# Shaping a nanobody against a Death on curing protein

The starting design was a 113-residue nanobody (VHH) modelled against a largely helical face of the Death on curing protein from Pirellulales.

Target sequence: MSLRHRLSSLAEQDVAQIVEYLAKANLDAALAFIDQLSERFRLLEAYPESGERYSDPQRGLRRTSLDNYVVIYQTLDDAILIVRVVHGARDLHELL

Starting nanobody: DVQLQASGGGSVQAGGSLRLSCVASQNAFSSSPDGWYRQVPGSQRERVALIFGEAALYAGSVEGRFTISRDNAKNSIYLQMNNLKPEDSAVYYCRAETSPSYWGQGTQVTVSS

Modelled complex:
């Protein structure tokens, strides 16, 4: 049984804001982001450990970069939980 | 696994409307970009409309005429198609963008002059 990904409510809002922002400037950029993000989520389902570990191993959080964005995720027993999708890596302390 | 059932196609004259429905056998429309695609024989499927969270994106050829929506309580997505044109004629497929992706069986839309 393979893991499936799920988005937290904050991650869903993050994605919606990014998509709306990109679409205002360039519809093709928004579509490319959606395709790239979806492909990355499928990669995480297949290779949950592919992202970089955070310093706190008790949380089990990992990060992976996608263009100028960072996907923060956590492997649960039954899923890959997408915790946040944010621009740039340096605002990580707001995520938890 | 997930089964998608597409319906709502048919024949209509130009300027008419149709509403497509896609029902999933379980919750499949809440975690990734889902949507509607269409295909004319001899061409690749083209993206028509996507819904991802609260965002919706449309192909330029249908923007302003088509509206995608989602009802998670019914495990469904919809495509309201207004002011249809002959060039909208195609088989319309719904897609749940999971791993693996699931496709509906297709529903034919035919728009005559």
């Amino acid at each position: 049984m393979s893991l499936r990904h799920r988005l937290s409510s904050l991650a869903e809002q993050d994605v919606a804001q990014i998509v709306e922002y990109l679409a205002k400037a360039n519809l093709d950029a928004a579509l490319a982001f959606i395709d790239q993000l979806s492909e990355r989520f499928r990669l995480l389902e297949a290779y949950p450990e592919s992202g970089e570990r955070y310093s706190d191993p008790q949380r089990g959080l990992r990060r992976t970069s996608l263009d100028n964005y960072v996907v923060i995720y956590q492997t649960l027993d039954d899923a890959i939980l997408i915790v946040r999708v944010v621009h740039g890596a340096r605002d990580l302390h707001e995520l938890l | 696994d997930v089964q998608l059932q597409a319906s709502g196609g048919g024949s209509v004259q130009a300027g008419g409307s149709l509403r497509l429905s896609c029902v999933a056998s379980q919750n499949a429309f809440s975690s990734s970009p889902d949507g509607w695609y269409r295909q004319v024989p001899g061409s690749q499927r083209e993206r028509v409309a996507l819904i991802f969270g609260e965002a919706a994106l449309y192909a330029g050829s249908v923007e302003g005429r088509f509206t995608i929506s989602r009802d998670n309580a019914k495990n469904s997505i919809y495509l309201q198609m207004n002011n249809l044109k002959p060039e909208d004629s195609a088989v319309y497929y719904c897609r749940a963008e999971t791993s693996p992706s699931y496709w509906g069986q297709g529903t034919q839309v035919t728009v005559s002059s």

All structures and binding outcomes here were computed, and none was checked by experiment. Residues are numbered sequentially along each chain, without an antibody numbering scheme.

Of the nanobody's three binding loops, CDR2 supplied most of the nonpolar contact. Its Phe52 lay against target Leu7, Val15, Ile34 and Leu37, and its Leu57 against target Val19, Leu27, Ala30, Leu31 and Ile34, with binder Leu50 and Ala55 alongside. In CDR1, Pro33 rested on target Ile34 and Ser38.

Polar contacts completed the interface. Framework Arg47 formed a salt bridge with target Asp35. In CDR3, Glu97 paired with target Arg42, Arg95 sat near that same positive charge, and Ser99 hydrogen-bonded to target Glu45.

Each design below was made from, and compared with, the best sequence up to that point, called the parent sequence.

## 1. Ala55Pro and Tyr102Pro

Together, Ala55Pro in CDR2 and Tyr102Pro in CDR3 were predicted to impair binding. Ala55 had rested on target Ala16 and Val19, while Tyr102 only grazed target Arg4. The variant could not be placed reliably. Proline restricts the backbone and lacks an amide hydrogen, so either substitution may have distorted its loop.

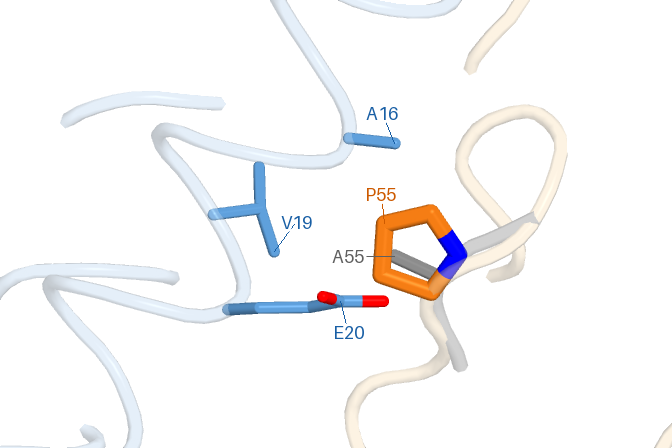
Ala55Pro, overlaid on the parent's pose near target Ala16, Val19 and Glu20, with the old side chain gray, the new one orange and target residues blue. Each close-up shows one of several predicted models, with close polar atoms joined by dashes; the text counts only contacts that most of the models share.

## 2. Ser32Asn and Leu57Gln

The design with Ser32Asn in CDR1 and Leu57Gln in CDR2 was predicted to bind worse. Ser32 had only brushed target His5, whereas Leu57 had filled a hydrophobic patch. No dependable pose emerged. Burying a polar amide in that patch was the likelier cost, though the substitutions were not separated.

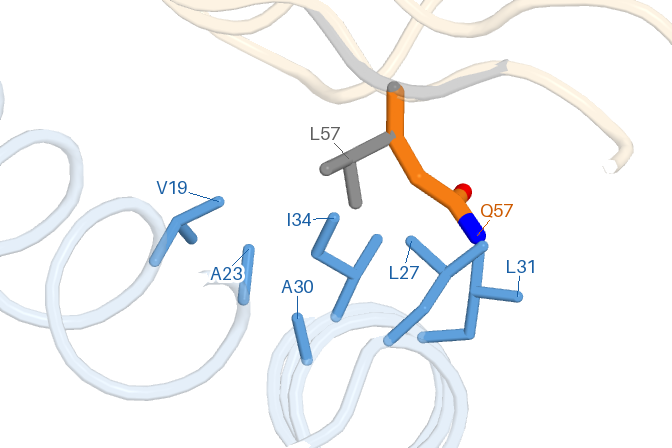
Leu57Gln, overlaid on the parent's pose among target Val19, Leu27, Leu31 and Ile34.

## 3. Phe52Asp

Phe52Asp in CDR2 was expected to hurt binding. The ring had covered target Leu7, Val15, Ile34 and Leu37. The aspartate's position was uncertain, but a short, charged side chain would probably leave a gap and shed water without finding a polar partner.

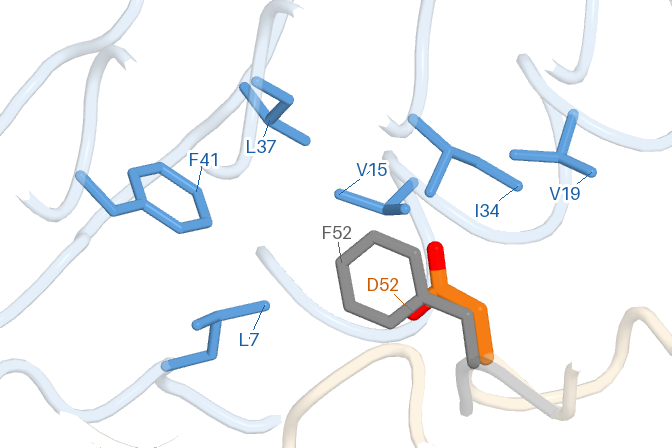
Phe52Asp, overlaid on the parent's pose near target Leu7, Val15, Ile34 and Leu37.

## 4. Tyr102Lys

Tyr102Lys in CDR3 left predicted binding about the same and was not kept. The tyrosine had scarcely reached target Arg4, so there was presumably little to lose. The variant's pose was too uncertain to show what the lysine did.

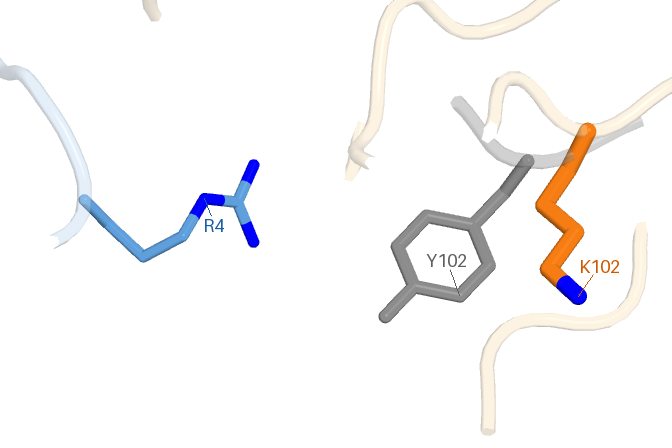
Tyr102Lys beside target Arg4.

## 5. Ser30Ile and Pro33Val

Two CDR1 substitutions, Ser30Ile and Pro33Val, were predicted to impair binding. Ser30 had made marginal contact with target Glu12, and Pro33 had sat against target Ile34 and Ser38. Losing proline's rigidity may have loosened the loop, but there was no trustworthy pose, and the isoleucine could also have contributed.

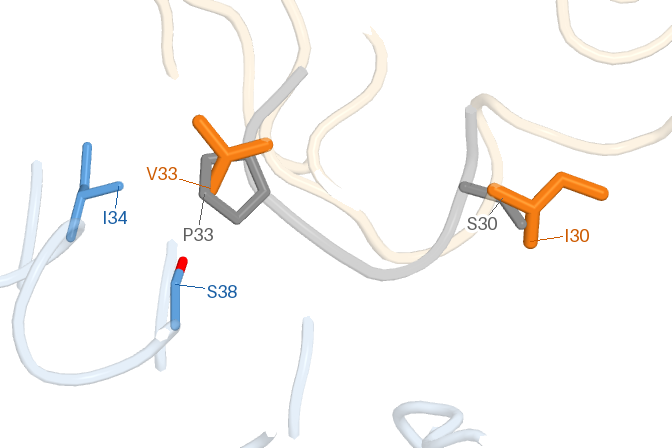
Pro33Val and Ser30Ile, with target Ile34 and Ser38.

## 6. Leu57Lys

With Leu57Lys in CDR2, the nanobody was predicted to bind worse. Leucine had been surrounded by target Val19, Leu27, Ala30, Leu31 and Ile34, none of which can balance a charge. Although the new contacts were unresolved, this single substitution suggested that the patch needed a nonpolar partner.

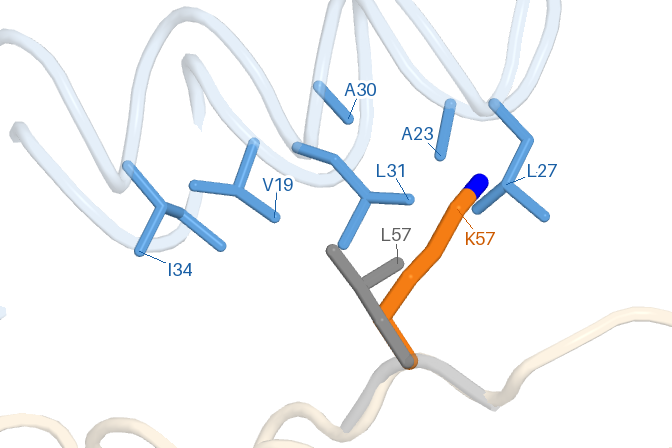
Leu57Lys, overlaid on the parent's pose among target Val19, Leu27, Leu31 and Ile34.

## 7. Pro33Ile and Ser99Arg

Combining Pro33Ile in CDR1 with Ser99Arg in CDR3 was expected to hurt binding. The pair removed the proline that lay on target Ile34 and Ser38 and the hydroxyl that bonded to target Glu45, and it gave no reliable pose. As in design 5, replacing Pro33 accompanied a setback without being isolated as its cause.

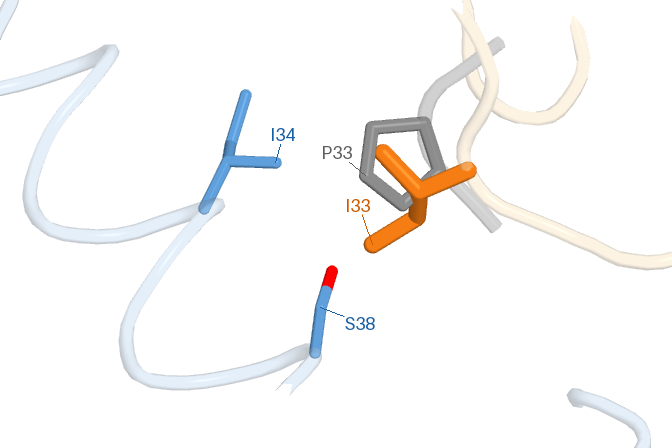
Pro33Ile beside target Ile34 and Ser38.

## 8. Glu97Tyr

Glu97Tyr in CDR3 was predicted to impair binding, so the starting design remained the parent sequence. Glutamate had formed a salt bridge with target Arg42, which a neutral tyrosine cannot reproduce. That loss was a plausible cause, although the variant could not be positioned with confidence.

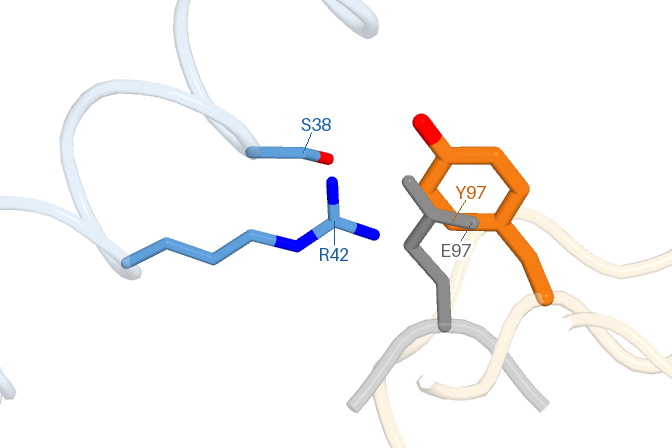
Glu97Tyr near target Ser38 and Arg42.

## 9. Gly53Tyr and Ser99Arg

Gly53Tyr in CDR2 and Ser99Arg in CDR3 were together predicted to improve binding greatly, and both entered the parent sequence. Where glycine had made no steady contact, Tyr53 hydrogen-bonded to target His5 and lay against target Leu7 and Glu12. Arg99 traded serine's bond to target Glu45 for a salt bridge with target Glu39, and rested against target Arg42 despite their shared charge.

Binder Phe52 also gained contact with target Ser38 and Phe41, while binder Glu54 came near the like charge of target Glu12. Covering unused surface and adding a charge pair could both have helped, so neither substitution earned sole credit.

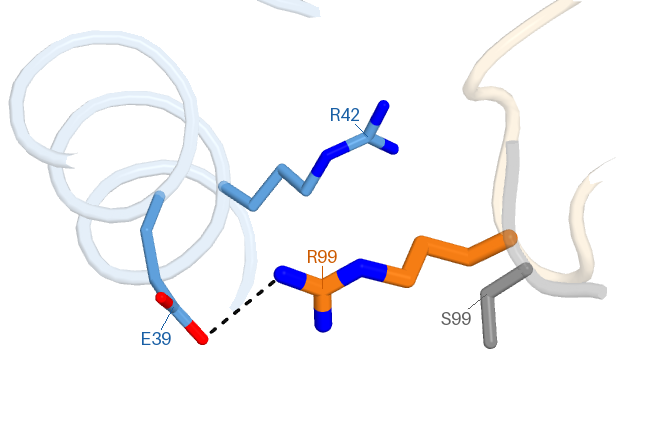
Ser99Arg near target Glu39 and Arg42, with the old binder overlaid on the new pose.

## 10. Ser31Asn and Glu54Ala

The design carrying Ser31Asn in CDR1 and Glu54Ala in CDR2 was predicted to bind better and became the parent sequence. Ser31 had hardly met target His5, but Asn31 settled against it, with hydrogen bonds involving the backbone of each residue. Binder Tyr53 also closed up against that histidine.

Ala54 kept contact with target Glu12 and formed a backbone hydrogen bond to it, without glutamate's negative charge. The gain may have come from new hydrogen bonds, relieved repulsion or both.

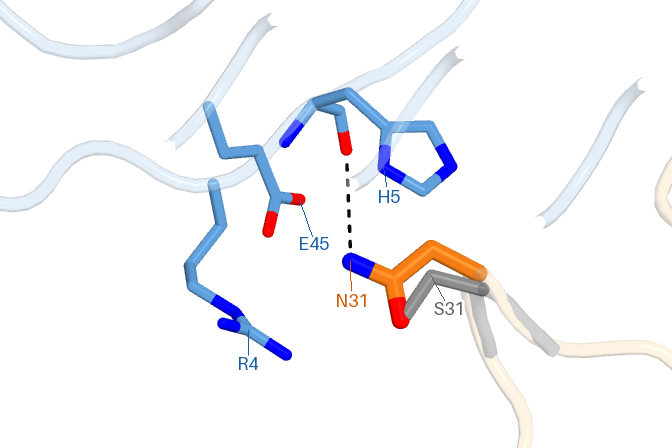
Ser31Asn near target Arg4, His5 and Glu45.

## 11. Thr98Tyr

Thr98Tyr in CDR3 made little difference to predicted binding and was not carried forward. Threonine had skimmed target Arg42, while tyrosine lay against target Arg4 and hydrogen-bonded to it. The contacts alone did not explain why this brought no benefit, though a new hydrogen bond often just replaces one with water.

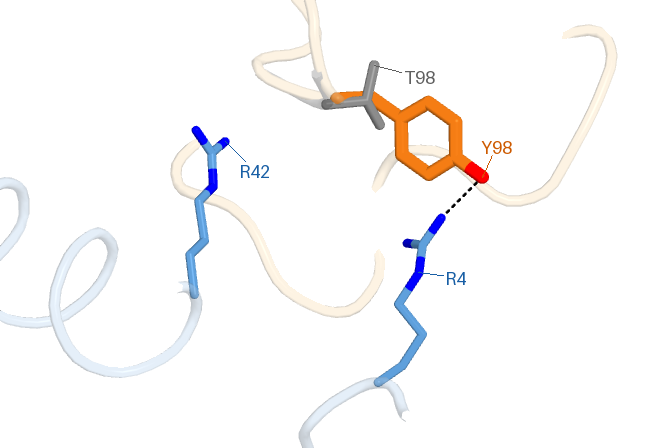
Thr98Tyr with target Arg4 and Arg42.

## 12. Phe52Ile and Ala54Gly

With Phe52Ile and Ala54Gly, both in CDR2, the nanobody was predicted to bind far worse. Phe52 had spanned target Ile34, Ser38 and Phe41, of which isoleucine reached only Ile34. Gly54 lost its hold on target Glu12.

Binder Asn31 and Pro33 also lost contacts, and binder Arg99 approached the positive charge of target Arg4, although binder Tyr53 newly reached target Val15. A smaller anchor and a more flexible backbone may together have unsettled the interface.

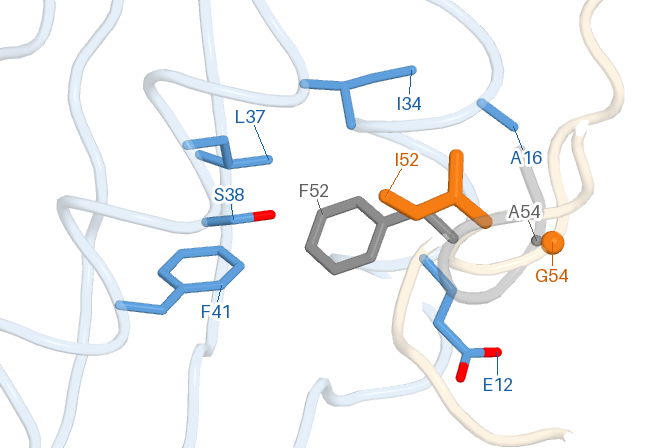
Phe52Ile and Ala54Gly with target Glu12, Ile34, Ser38 and Phe41.

## 13. Leu50Pro and Leu57Tyr

The CDR2 pair Leu50Pro and Leu57Tyr was predicted to impair binding severely. Binder position 50 shifted its contact from target Ile34 to Leu31, and Tyr57 stayed on the hydrophobic patch but lost target Ala30.

Binder Phe52 exchanged target Phe41 for Val15 and Leu37, and binder Ala54 let go of target Glu12. A salt bridge from binder Arg47 to target Asp35 did not compensate. Backbone strain from proline or the bulk of tyrosine may have displaced the loop.

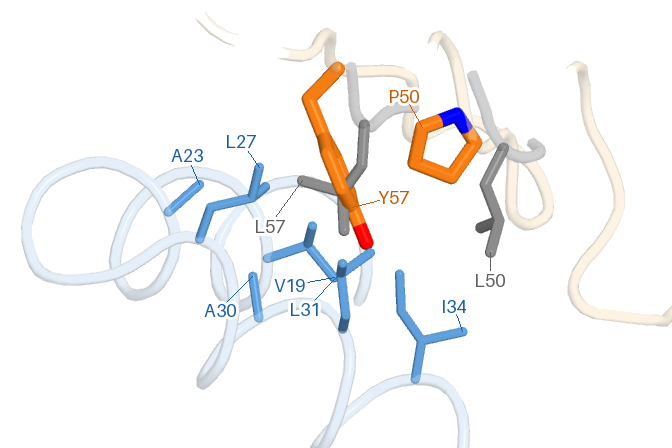
Leu57Tyr and Leu50Pro with target Val19, Leu27, Ala30, Leu31 and Ile34.

## 14. Phe52Asp and Ala59Phe

Phe52Asp with Ala59Phe, both in CDR2, was expected to hurt binding badly. Phe52 had covered target Ile34, Ser38 and Phe41, while Ala59 lay at the fringe of target Leu27. No credible pose resulted. Since Phe52Asp alone had been unfavorable in design 3, it probably explained at least part of the loss.

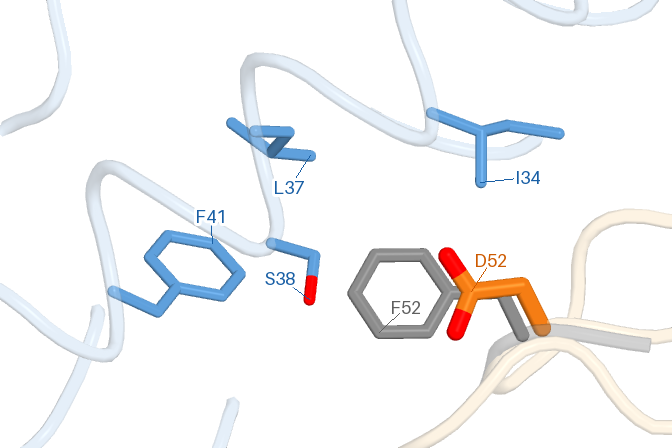
Phe52Asp near target Ile34, Leu37, Ser38 and Phe41.

## 15. Tyr53His

Tyr53His in CDR2 was predicted to improve binding and joined the parent sequence. Histidine kept tyrosine's contacts with target His5, Leu7 and Glu12, including a hydrogen bond to His5, but lost the bond to that residue's backbone.

Binder Asn31 swapped a bond from its own backbone for a side-chain bond to target His5, binder Phe52 gained target Leu37, and binder Glu97 came near the like charge of target Asp35. The smaller ring may have let its neighbors seat better, but these mixed changes offered no clear explanation.

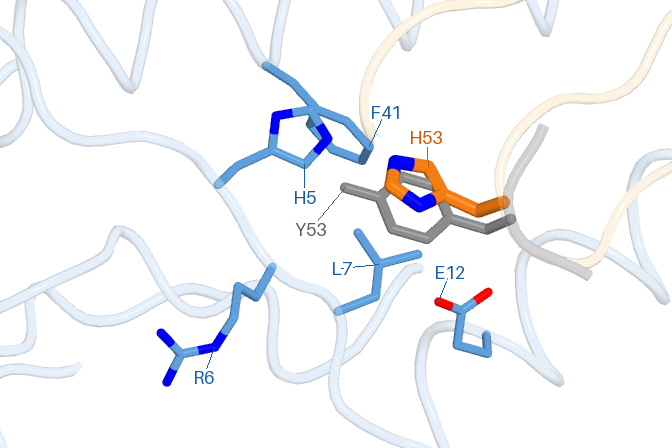
Tyr53His among target His5, Leu7, Glu12 and Phe41.

## 16. Leu57Ile

Leu57Ile in CDR2 was expected neither to help nor to hurt appreciably, and leucine was retained. Isoleucine met the same target residues, Val19, Leu27, Ala30, Leu31 and Ile34. The patch apparently tolerated different branching when size and nonpolar character were preserved.

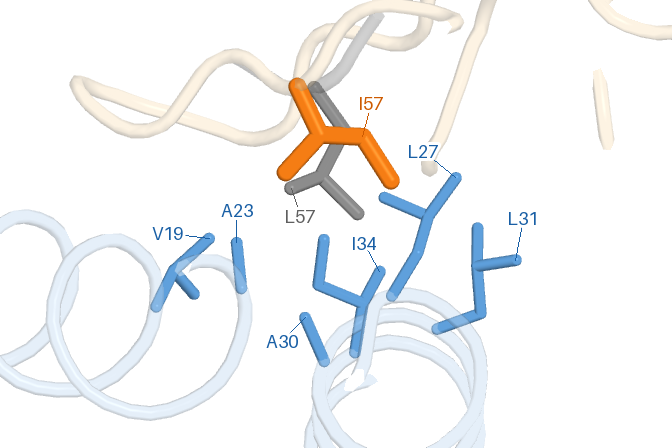
Leu57Ile among target Val19, Leu27, Ala30, Leu31 and Ile34.

## 17. Phe52Met and Ala54Glu

The design with Phe52Met and Ala54Glu in CDR2 was predicted to bind far worse. Methionine reached the same target residues as the ring, Ile34, Leu37, Ser38 and Phe41. Glu54 lost the backbone bond to target Glu12 and restored a negative charge beside it.

Binder Asn31, Leu50 and His53 also lost contacts. Repulsion would fit design 10, but flexible methionine may also have been a poor replacement for a flat, rigid ring.

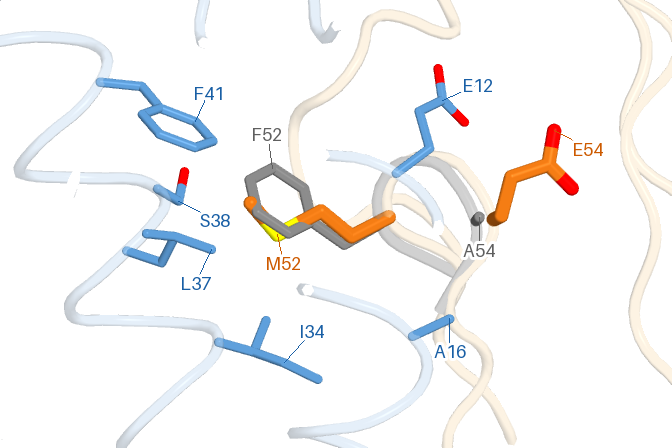
Phe52Met and Ala54Glu with target Glu12, Ile34, Leu37, Ser38 and Phe41.

## 18. Phe52Leu and Ala59Pro

Phe52Leu and Ala59Pro in CDR2 were predicted to impair binding. Leucine held target Ile34 but gave up Leu37, Ser38 and Phe41, and binder His53 lost target Glu12. Proline, like alanine before it, only grazed target Leu27. Reduced coverage at position 52 seemed the likelier cause, although a backbone effect of proline remained possible.

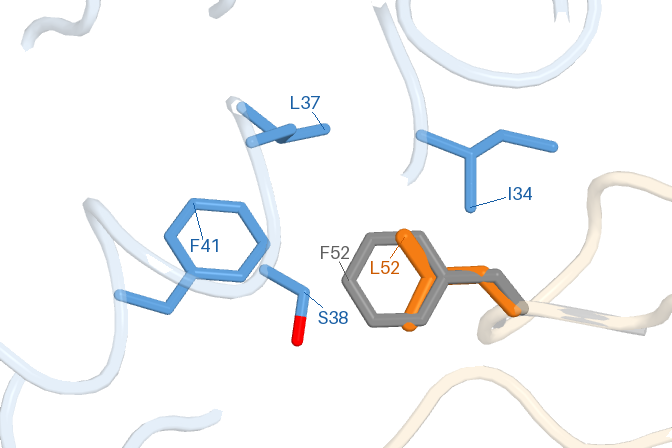
Phe52Leu near target Ile34, Leu37, Ser38 and Phe41.

## 19. Asn31Phe

After Asn31Phe in CDR1, predicted binding was essentially unchanged, and asparagine stayed. Phenylalanine still lay against target Arg4 and His5 but made no hydrogen bonds to the histidine, and binder Leu50 lost target Ile34. The ring's broader surface may have offset those losses.

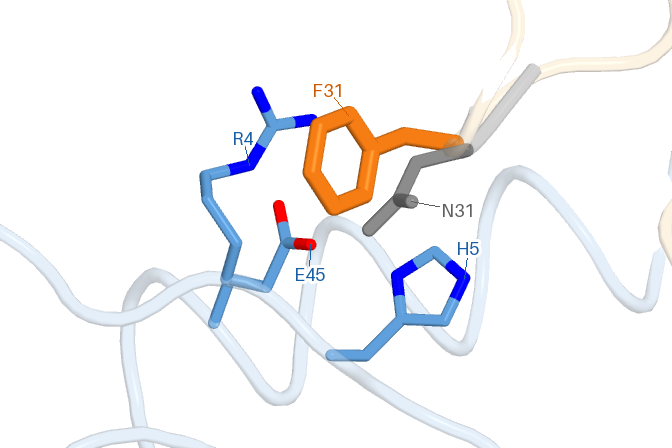
Asn31Phe near target Arg4, His5 and Glu45.

## What this target wants from a binder

Design 15 was the best overall and was predicted to bind far better than the start, with a confidently modelled interface. It carried Ser31Asn, Gly53His, Glu54Ala and Ser99Arg.

Final nanobody: DVQLQASGGGSVQAGGSLRLSCVASQNAFSNSPDGWYRQVPGSQRERVALIFHAAALYAGSVEGRFTISRDNAKNSIYLQMNNLKPEDSAVYYCRAETRPSYWGQGTQVTVSS

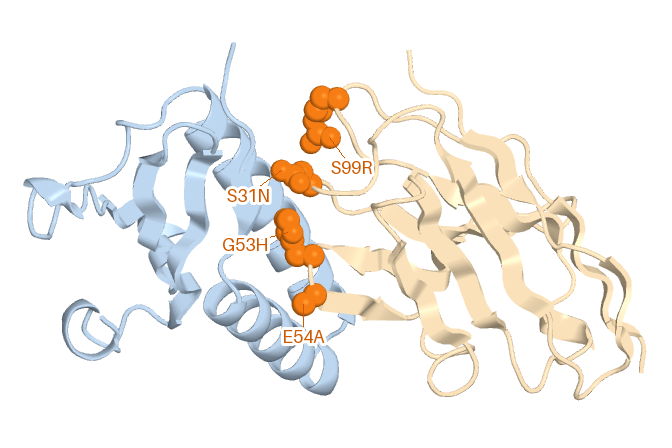
The final complex, with the target pale blue, the binder pale orange and side chains that differ from the start as orange spheres.

The predictions favored a hydrophobic core in CDR2. At binder position 52 that meant phenylalanine across target Ile34, Leu37, Ser38 and Phe41. Every design replacing it fared worse, though only aspartate was tried alone. Binder position 57 suited leucine or isoleucine. Binder Pro33 and Leu50 were best left in place, on evidence from paired substitutions only.

Around that core, the favored binder had a hydrogen-bonding ring at 53, preferably histidine, facing target His5, and a small, uncharged alanine at 54 beside target Glu12. Its position 31 accepted asparagine or phenylalanine. Its Arg99 paired with target Glu39, although the benefit of that residue, like that of Ala54, was never isolated. Single substitutions at binder positions 98 and 102 changed little.

The predictions argued against putting charge into the hydrophobic core or replacing binder Glu97 with tyrosine. Less directly, they also discouraged a polar or bulky residue at binder position 57, glutamate or glycine at 54, and new prolines in the binding loops.